# Substitutions in an antibody Fv against HypA

The target is the hydrogenase maturation factor HypA from Crocosphaera subtropica.

Target sequence: MHELGITQNIVAIVLEQARGASVKRVTLEIGKLSAIMPEAIRFCFDICCQDTLLEGVTLEIIETEGKGKCRHCGHEIRLSQPFGQCDRCDSFELDIIQGQELQIKEMEVEELCV

Starting Fv, numbered sequentially along each chain: VH: QVQLQESGPGLVKPSETLSLTCTVSGFSINEGLWHWVRQAPGKGLEWLGVIISEGVTRYNTPFTSRLTISVDTSKNQFSLKLSSVTAADTAVYYCARSVDYSLDHWGQGTLVTVSS VL: EIVLTQSPDFQSVTPKEKVTITCRASQSVGNFLHWYQQKPDQSPKLLIKHTSTLVSGIPSRFSGSGSGTDFTLTINSLEAEDAATYYCQQERLARSTFGQGTKLEIK

This is the structural model for those sequences.
């Protein structure tokens, strides 16, 4: 489990991209087919931001559903694992089309007053 | 199903260290945030702290100098140590799991009495 | 520290009536507020998570509402088994706090 390390990297990226601006909100996208627990990311994020310029920043997490697309019939199915069987034609040939995301989707910064 | 079971001595002498262990079954300790909560007789719930399997902790502010929470992933357990106890630390101690930011699984609780 | 204040501390109620319990936070907790029921000699039981989401297996007579600093737990036709102590809980900034509790008794 690497949530602490993942979060440290996220915080470092946010600080670099903010370039000294105050950050109001960070939005992460985490796929449900990832091995990443969103609650652990939020916990680590709060801790990693303590005593930094990011303390008190709002963290929003968007969890994306697992989805597969059948290669034989094109039917999209919801997946809880990165494999499965099409529920329309019983094929096991699926393309994973959603659910493995781990990214900073957006950052909201405050405009600096000059 | 996820089950949590507290264990440890039910009686602790004043000034000594209260030590409890929570054994987790049904889920891996890598799958959740693991909390200690206590309730003095006739009183409300008091959150003590939380740990994740990587060893990162957060403690309720009044307890930061006395409280240690630790995890043993090989045994699927997490533990509480509260030092320098007094009669005010007499309570039922619960371990609990959070997923999705709420405490969705609780142990049955164990009474610890601080008395000579 | 975020302080949660519940009201009332105690209420004696008649079966089939609507019961409302409030929880006020000293600062905004967004929607990170949860409700628990605790019967005597039992562990707390999660009823409502994230302000308004009913936990699977909890009767639909329970509901939650609110946002920010003001939150409400509602029991829309009290049954005798609902006699218990109710707690709100917040978990912002990796620190949790509980309200002081509201005890409901049946007349």
């Amino acid at each position: 489990m690497h949530e602490l390390g993942i979060t440290q990297n996220i915080v470092a990226i946010v600080l670099e991209q903010a370039r000294g601006a105050s950050v109001k909100r960070v939005t992460l996208e985490i796929g449900k087919l990832s091995a990443i627990m969103p609650e652990a990311i939020r916990f680590c994020f709060d801790i990693c931001c303590q005593d930094t310029l990011l303390e008190g920043v709002t963290l929003e997490i968007i969890e994306t559903e697992g989805k597969g697309k059948c290669r034989h019939c094109g039917h999209e199915i919801r997946l809880s694992q990165p494999f499965g069987q099409c529920d329309r034609c019983d094929s096991f040939e699926l393309d994973i089309i959603q659910g493995q995301e781990l990214q900073i989707k957006e950052m909201e910064v405050e405009e600096l007053c000059v | 199903q996820v089950q949590l079971q507290e264990s440890g001595p039910g009686l602790v002498k004043p000034s000594e260290t209260l030590s409890l262990t929570c054994t987790v079954s049904g889920f891996s300790i890598n799958e959740g945030l693991w909390h200690w909560v206590r309730q003095a007789p006739g009183k409300g719930l008091e959150w003590l702290g939380v740990i994740i399997s990587e060893g990162v902790t957060r403690y309720n502010t009044p307890f930061t100098s006395r409280l240690t929470i630790s995890v043993d992933t090989s045994k699927n357990q997490f533990s509480l140590k509260l030092s320098s106890v007094t009669a005010a630390d007499t309570a039922v101690y619960y371990c609990a799991r959070s997923v999705d930011y709420s405490l969705d699984h609780w142990g049955q609780g164990t009474l610890v009495t601080v008395s000579s | 520290e975020i302080v949660l204040t519940q009201s009332p501390d105690f209420q004696s109620v008649t079966p089939k009536e609507k019961v409302t319990i409030t929880c006020r936070a000293s600062q905004s907790v967004g929607n990170f507020l949860h409700w628990y029921q605790q019967k005597p000699d039992q562990s707390p039981k999660l009823l409502i998570k994230h302000t308004s989401t009913l936990v699977s297996g909890i009767p639909s007579r329970f509901s939650g509402s609110g946002s920010g600093t003001d939150f409400t737990l509602t029991i829309n036709s009290l049954e005798a088994e609902d006699a218990a102590t109710y707690y709100c809980q917040q978990e912002r900034l990796a620190r949790s706090t509980f309200g002081q509790g509201t005890k409901l008794e049946i007349k």

All structures and binding outcomes here are predictions, with no experimental measurements behind them.

## Light E91N and L93R

The predicted affinity of the light E91N and L93R variant, set against the starting Fv, comes out far ahead. Both positions lie in CDR-L3. Light Glu91 holds a negative charge near target Glu39, whereas neutral Asn91 forms a hydrogen bond with it. Light residue 93 only grazes target Asp46, as leucine or arginine. Relief of repulsion is a likely explanation, although the pair does not isolate it. This variant becomes the parent, the best design so far, on which further substitutions are made.

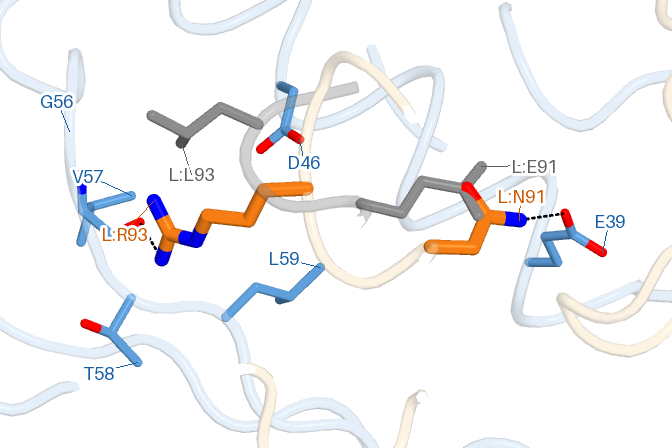
Light E91N and L93R near target Glu39 and Asp46, with old side chains gray, new ones orange and target residues blue. Each close-up shows one of several predicted models, with close polar atoms joined by dashes; the description keeps to bonds found in a majority of the models.

## Heavy E31L with light G30E and R92Y

In the model, heavy E31L with light G30E and R92Y seems to help binding. All three positions are peripheral. Heavy residue 31 in CDR-H1 brushes target Met1 and Met37 before and after. Light Glu30 in CDR-L1 just reaches target Thr58, where glycine has no steady contact. Light Tyr92 skims target Arg42 and Asp46, replacing an arginine that may repel the former.

Elsewhere, light Arg93 gains a hydrogen bond to the target Gly56 backbone and heavy Glu54 meets target Met1, while heavy Val99 leaves target Met37. No single substitution can take the credit, and all three carry forward.

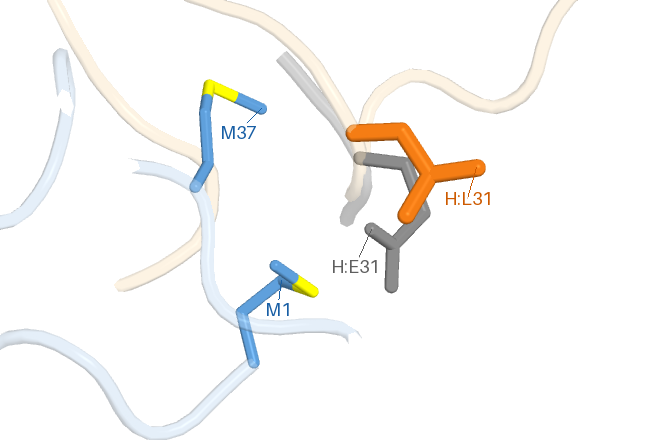
Heavy E31L beside target Met1 and Met37.

## Heavy L33I, V50E and D100N

Under heavy L33I, V50E and D100N, computed affinity moves sharply downward. In the parent, heavy Leu33 and Val50 rest against target Phe43, and the heavy Asp100 backbone bonds to target Glu39. The variant docks differently: heavy Ile33 and Asn100 meet target Glu16, and heavy Glu50 pairs with target Arg19. A charge beside the phenyl ring may disfavor the original pose, but any of the three could contribute. The parent stays.

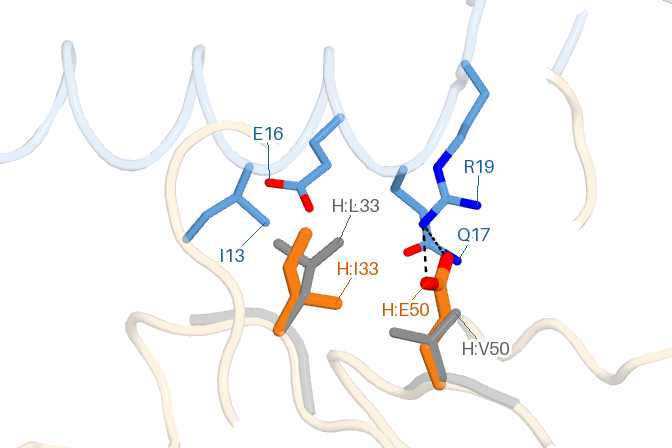
Heavy L33I and V50E near target Ile13, Glu16 and Arg19, with the parent laid onto the variant's pose.

## Heavy E54F and light A94N

Heavy E54F with light A94N leaves the Fv a much weaker predicted binder. Heavy Glu54 in CDR-H2 hydrogen-bonds to the backbone of target Glu3 and Leu4. Phenylalanine touches target Leu4 and Cys44, but its ring cannot replace those bonds. Light Asn94 bonds to target Asp46 and the Phe43 backbone, both residues that alanine already contacts. Losing the polar hold on the target's N-terminus plausibly hurts, though the asparagine may too. Neither is kept.

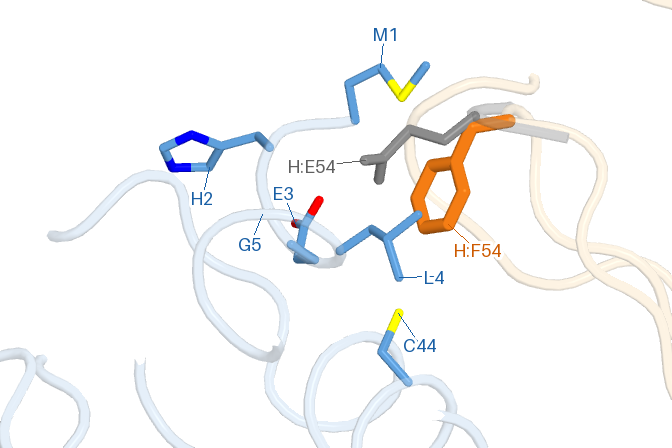
Heavy E54F with target Met1 through Gly5 and Cys44.

## Heavy Y101W

The prediction for heavy Y101W is that binding is far down. In CDR-H3, heavy Tyr101 lies against target Glu39 and Arg42 and hydrogen-bonds to both, using its backbone for Glu39. Tryptophan contacts target Phe43 instead, and heavy Leu33 loses its hold on target Ala40 and Phe43. The larger ring apparently fits poorly in the tyrosine's place and disturbs neighboring contacts. The parent keeps tyrosine.

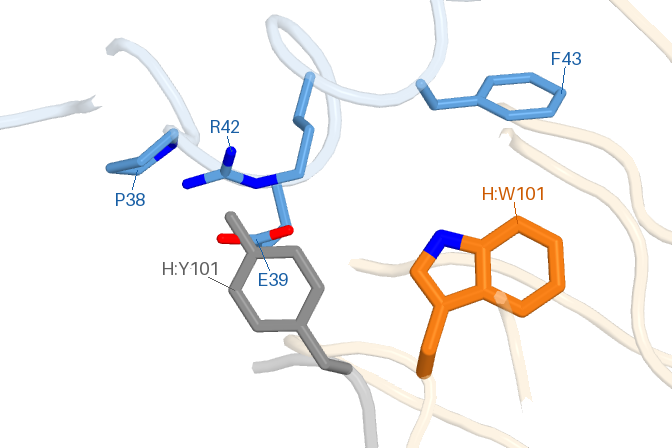
Heavy Y101W among target Pro38, Glu39, Arg42 and Phe43.

## Heavy R58I

Set against the parent, the modelled affinity of heavy R58I falls far behind. Heavy Arg58 in CDR-H2 leans on target Phe43 and hydrogen-bonds to target Gln50. Isoleucine offers nonpolar contact with target Phe43 and Ile47 but has no polar tip for that bond. Heavy Glu54 also loses packing against target Leu4, as does light Ala94 against target Phe43. Hydrophobic contact alone seems insufficient here, and the substitution is dropped.

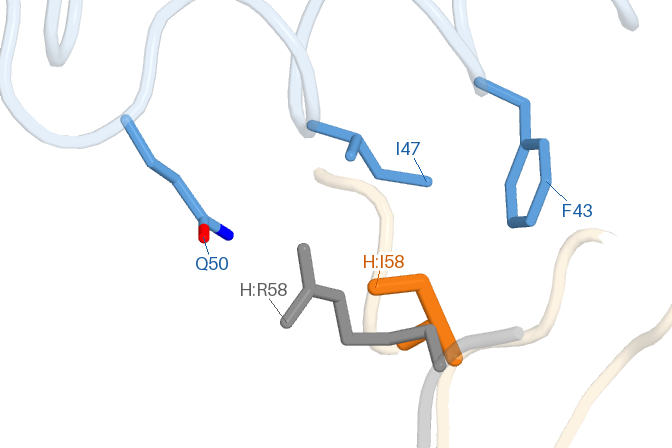
Heavy R58I with target Phe43, Ile47 and Gln50.

## Heavy D100G and light F32M

Heavy D100G with light F32M seems to hurt predicted binding badly. Glycine preserves the backbone bond from heavy residue 100 to target Glu39. Light Phe32 in CDR-L1, however, sits against target Arg42, whereas methionine finds no steady partner, and heavy Tyr101 loses its bond to that arginine. The cost could come from the missing aromatic face, a more flexible CDR-H3, or both. The parent is unchanged.

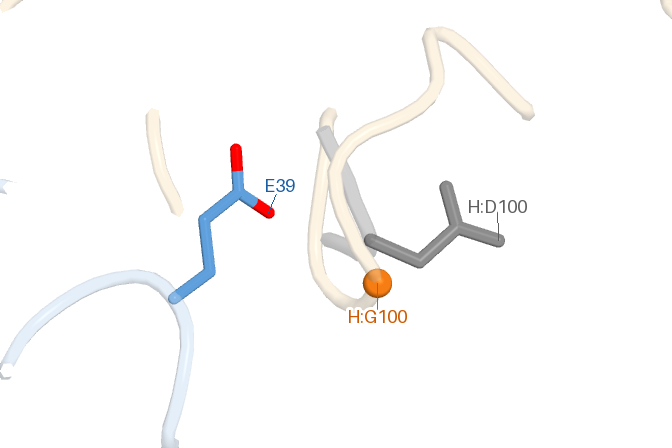
Heavy D100G beside target Glu39.

## Heavy L31Y and I52L

Under heavy L31Y and I52L, expected affinity hardly moves. Heavy Tyr31 makes fuller contact with target Met37 than leucine does, while heavy residue 52 in CDR-H2 shifts from target Phe43 to Ala40. Light Arg93 loses its bond to the target Gly56 backbone. These changes may offset one another or may each matter little. Neither substitution carries forward.

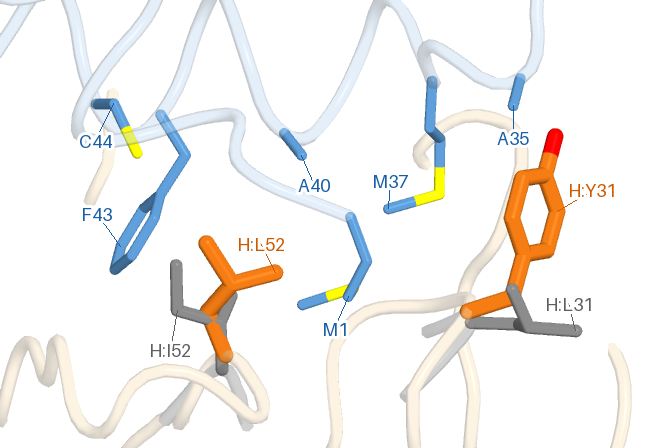
Heavy L31Y and I52L near target Met1, Met37, Ala40 and Phe43.

## Heavy I52L and S98T

Heavy I52L with S98T leaves the Fv about as good a predicted binder as the parent. Here heavy Leu52 reaches target Ala40 as well as Phe43. In CDR-H3, heavy Thr98 retains serine's hydrogen bond to target Glu39, consistent with their shared hydroxyl group. Heavy Glu54 loses packing against target Leu4. The conservative pair appears tolerated, but the parent stays.

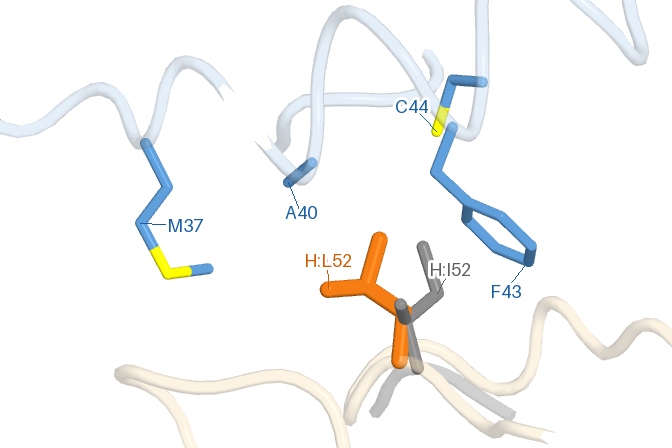
Heavy I52L with target Met37, Ala40, Phe43 and Cys44.

## Heavy R58E

For heavy R58E, the computed call is that binding is up. Glutamate, like arginine, lies against target Phe43 and hydrogen-bonds to target Gln50. Read alongside isoleucine, this suggests that the position needs a flexible stem with a polar end, of either charge. The local contacts do not explain why glutamate does better. Elsewhere, light Arg93 settles against target Asp46, and heavy Tyr101 loses its hydrogen bond to target Arg42, so that bond looks dispensable. This variant becomes the parent.

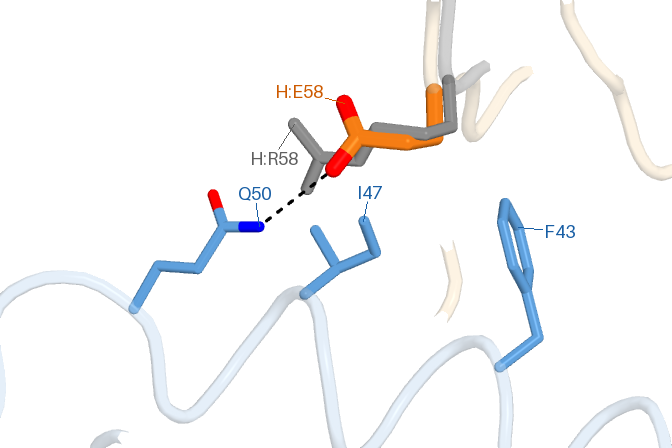
Heavy R58E with target Phe43, Ile47 and Gln50.

## Heavy L33K and S98I with light E30Y

With heavy L33K and S98I plus light E30Y, predicted affinity comes out far behind the new parent's. The variant cannot be placed reliably on the target, so only the old contacts offer clues. Lysine puts a charge where heavy Leu33 meets target Met37, Glu39, Ala40 and Phe43, a largely nonpolar patch. Isoleucine removes the heavy Ser98 hydroxyl that bonds to target Glu39. Either seems a likelier cause than changing peripheral light Glu30. None is kept.

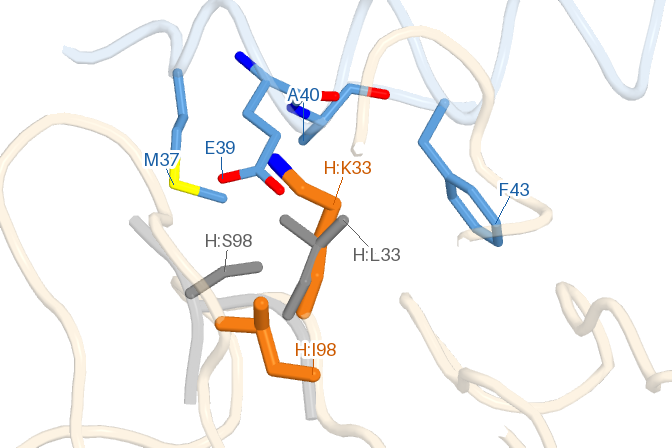
Heavy L33K and S98I laid onto the parent's pose, with target Met37, Glu39, Ala40 and Phe43.

## Heavy I52L

On its own, heavy I52L seems neutral for modelled binding. Leucine keeps isoleucine's contact with target Phe43 and adds target Ala40, while heavy Glu54 slips away from target His2. Together with the earlier pairings, this suggests that either aliphatic shape fits, and that an added contact need not bring a gain. The parent retains isoleucine.

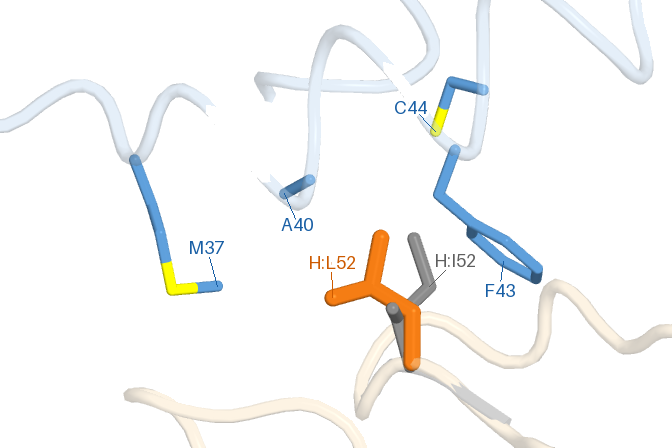
Heavy I52L among target Met37, Ala40, Phe43 and Cys44.

## Heavy L31E

Under heavy L31E, computed affinity stays about where it is. This restores the starting residue, and both side chains only skim target Met1 and Met37. Indifference to such different chemistry suggests that the earlier gain involving heavy E31L owes more to light G30E, light R92Y or both. Leucine remains in the parent.

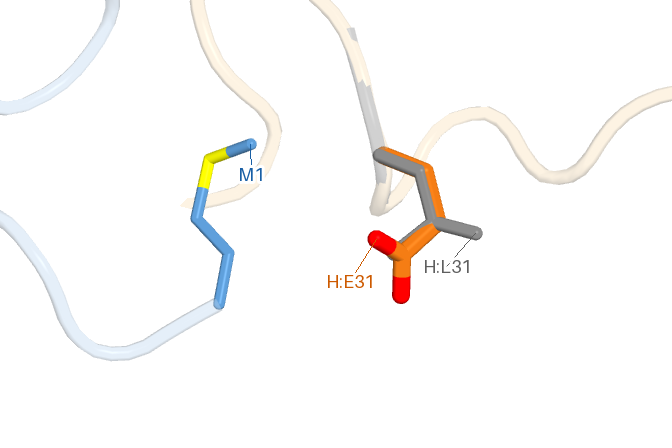
Heavy L31E beside target Met1.

## Light R93W

Light R93W is predicted to leave the Fv a far weaker binder. Though marginal when first introduced, light Arg93 in this parent forms a salt bridge with target Asp46 and hydrogen-bonds to the backbone of target Gly56 and Val57. Tryptophan lacks the charge and most of the hydrogen-bond donors, which probably accounts for the loss, although the variant yields no dependable pose to inspect. Arginine stays.

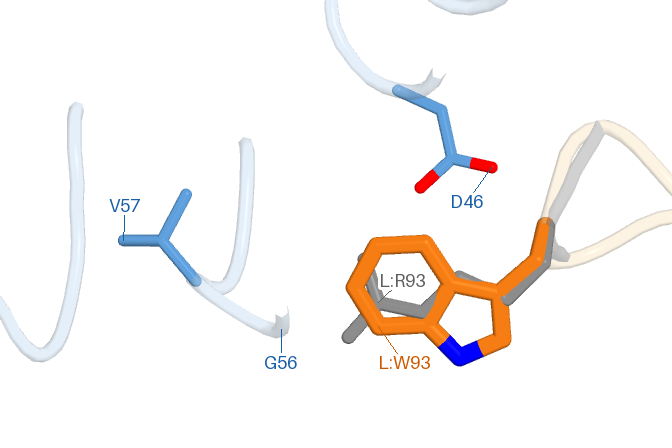
Light R93W laid onto the parent's pose, with target Asp46, Gly56 and Val57.

## Heavy E54A and S98R with light E30R

For heavy E54A and S98R with light E30R, predicted binding is steeply down. Heavy Ala54 gives up glutamate's hold on the target's N-terminus. Heavy Arg98 replaces serine's hydrogen bond to target Glu39 with a salt bridge, but heavy Val99 loses its backbone bond there, and heavy Leu33 parts from target Met37 and Ala40. Light Arg30 pairs with target Glu60 while approaching the like charge of target Arg42. The new salt bridges apparently cannot repay the combined disruption, and the parent stands.

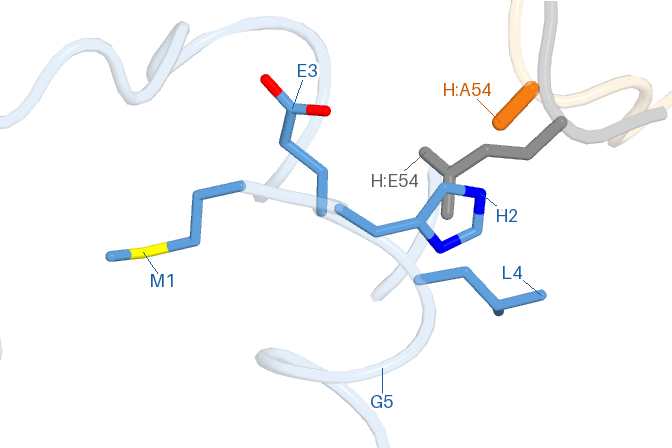
Heavy E54A with target Met1 through Gly5.

## Heavy E58R and Y101L

The expected affinity of the heavy E58R and Y101L variant comes out far behind the parent's. The contacts do not explain this: heavy Arg58 still engages target Phe43 and Gln50, and heavy Leu101 retains tyrosine's contacts with target Glu39 and Arg42. Restoring arginine undoes an earlier gain, and the larger size of this drop suggests that losing the aromatic ring costs something too. Neither substitution is kept.

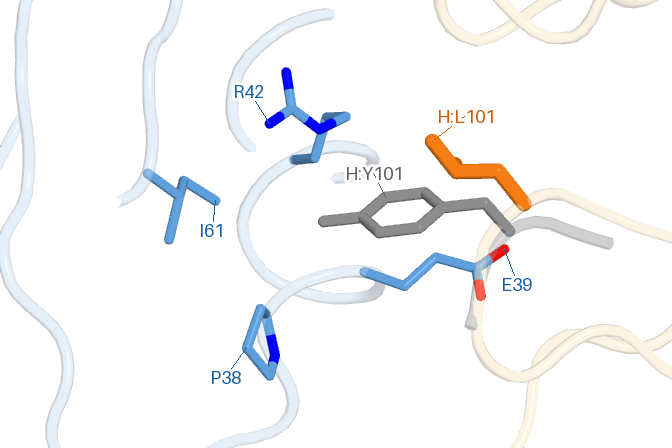
Heavy Y101L among target Pro38, Glu39, Arg42 and Ile61.

## The resulting design and what HypA favors

The best design overall carries heavy E31L and R58E with light G30E, E91N, R92Y and L93R. It is predicted to bind far better than the starting Fv, and its interface is modelled with confidence.

Final sequence: VH: QVQLQESGPGLVKPSETLSLTCTVSGFSINLGLWHWVRQAPGKGLEWLGVIISEGVTEYNTPFTSRLTISVDTSKNQFSLKLSSVTAADTAVYYCARSVDYSLDHWGQGTLVTVSS VL: EIVLTQSPDFQSVTPKEKVTITCRASQSVENFLHWYQQKPDQSPKLLIKHTSTLVSGIPSRFSGSGSGTDFTLTINSLEAEDAATYYCQQNYRARSTFGQGTKLEIK

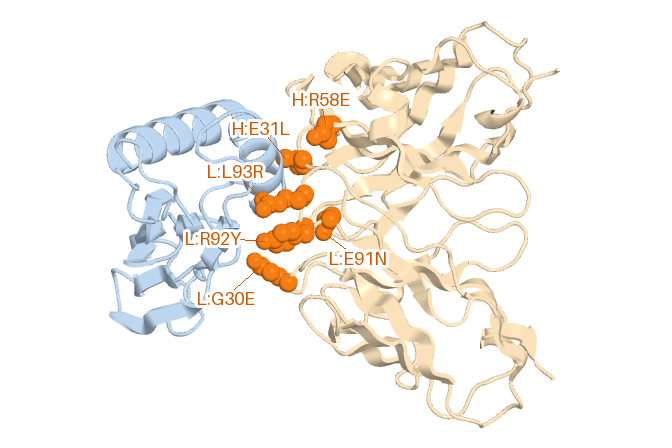
The whole final complex, with the target pale blue, the binder pale orange and side chains that differ from the start as orange spheres.

The predictions favor an interface built around target Phe43 and Glu39. The phenyl ring is met by aliphatic side chains at heavy 33, 50, 52 and 56 and light 94, with isoleucine and leucine about equal at heavy 52. The glutamate is best served by neutral hydrogen-bond donors: the backbone of heavy 99 to 101, a small hydroxyl side chain at heavy 98, and probably asparagine in place of an acid at light 91.

Around that core, the predictions favor tyrosine at heavy 101, arginine at light 93 for target Asp46 and the nearby backbone, and a polar residue, preferably glutamate, at heavy 58 for target Gln50. Combined substitutions also support, less directly, keeping heavy Glu54 at the target's N-terminus and light Phe32 against target Arg42. Heavy 31 is permissive.

The models argue most clearly against tryptophan at heavy 101 or light 93 and isoleucine at heavy 58, and more tentatively against charges at heavy 33 or 50 and bulky residues at heavy 98.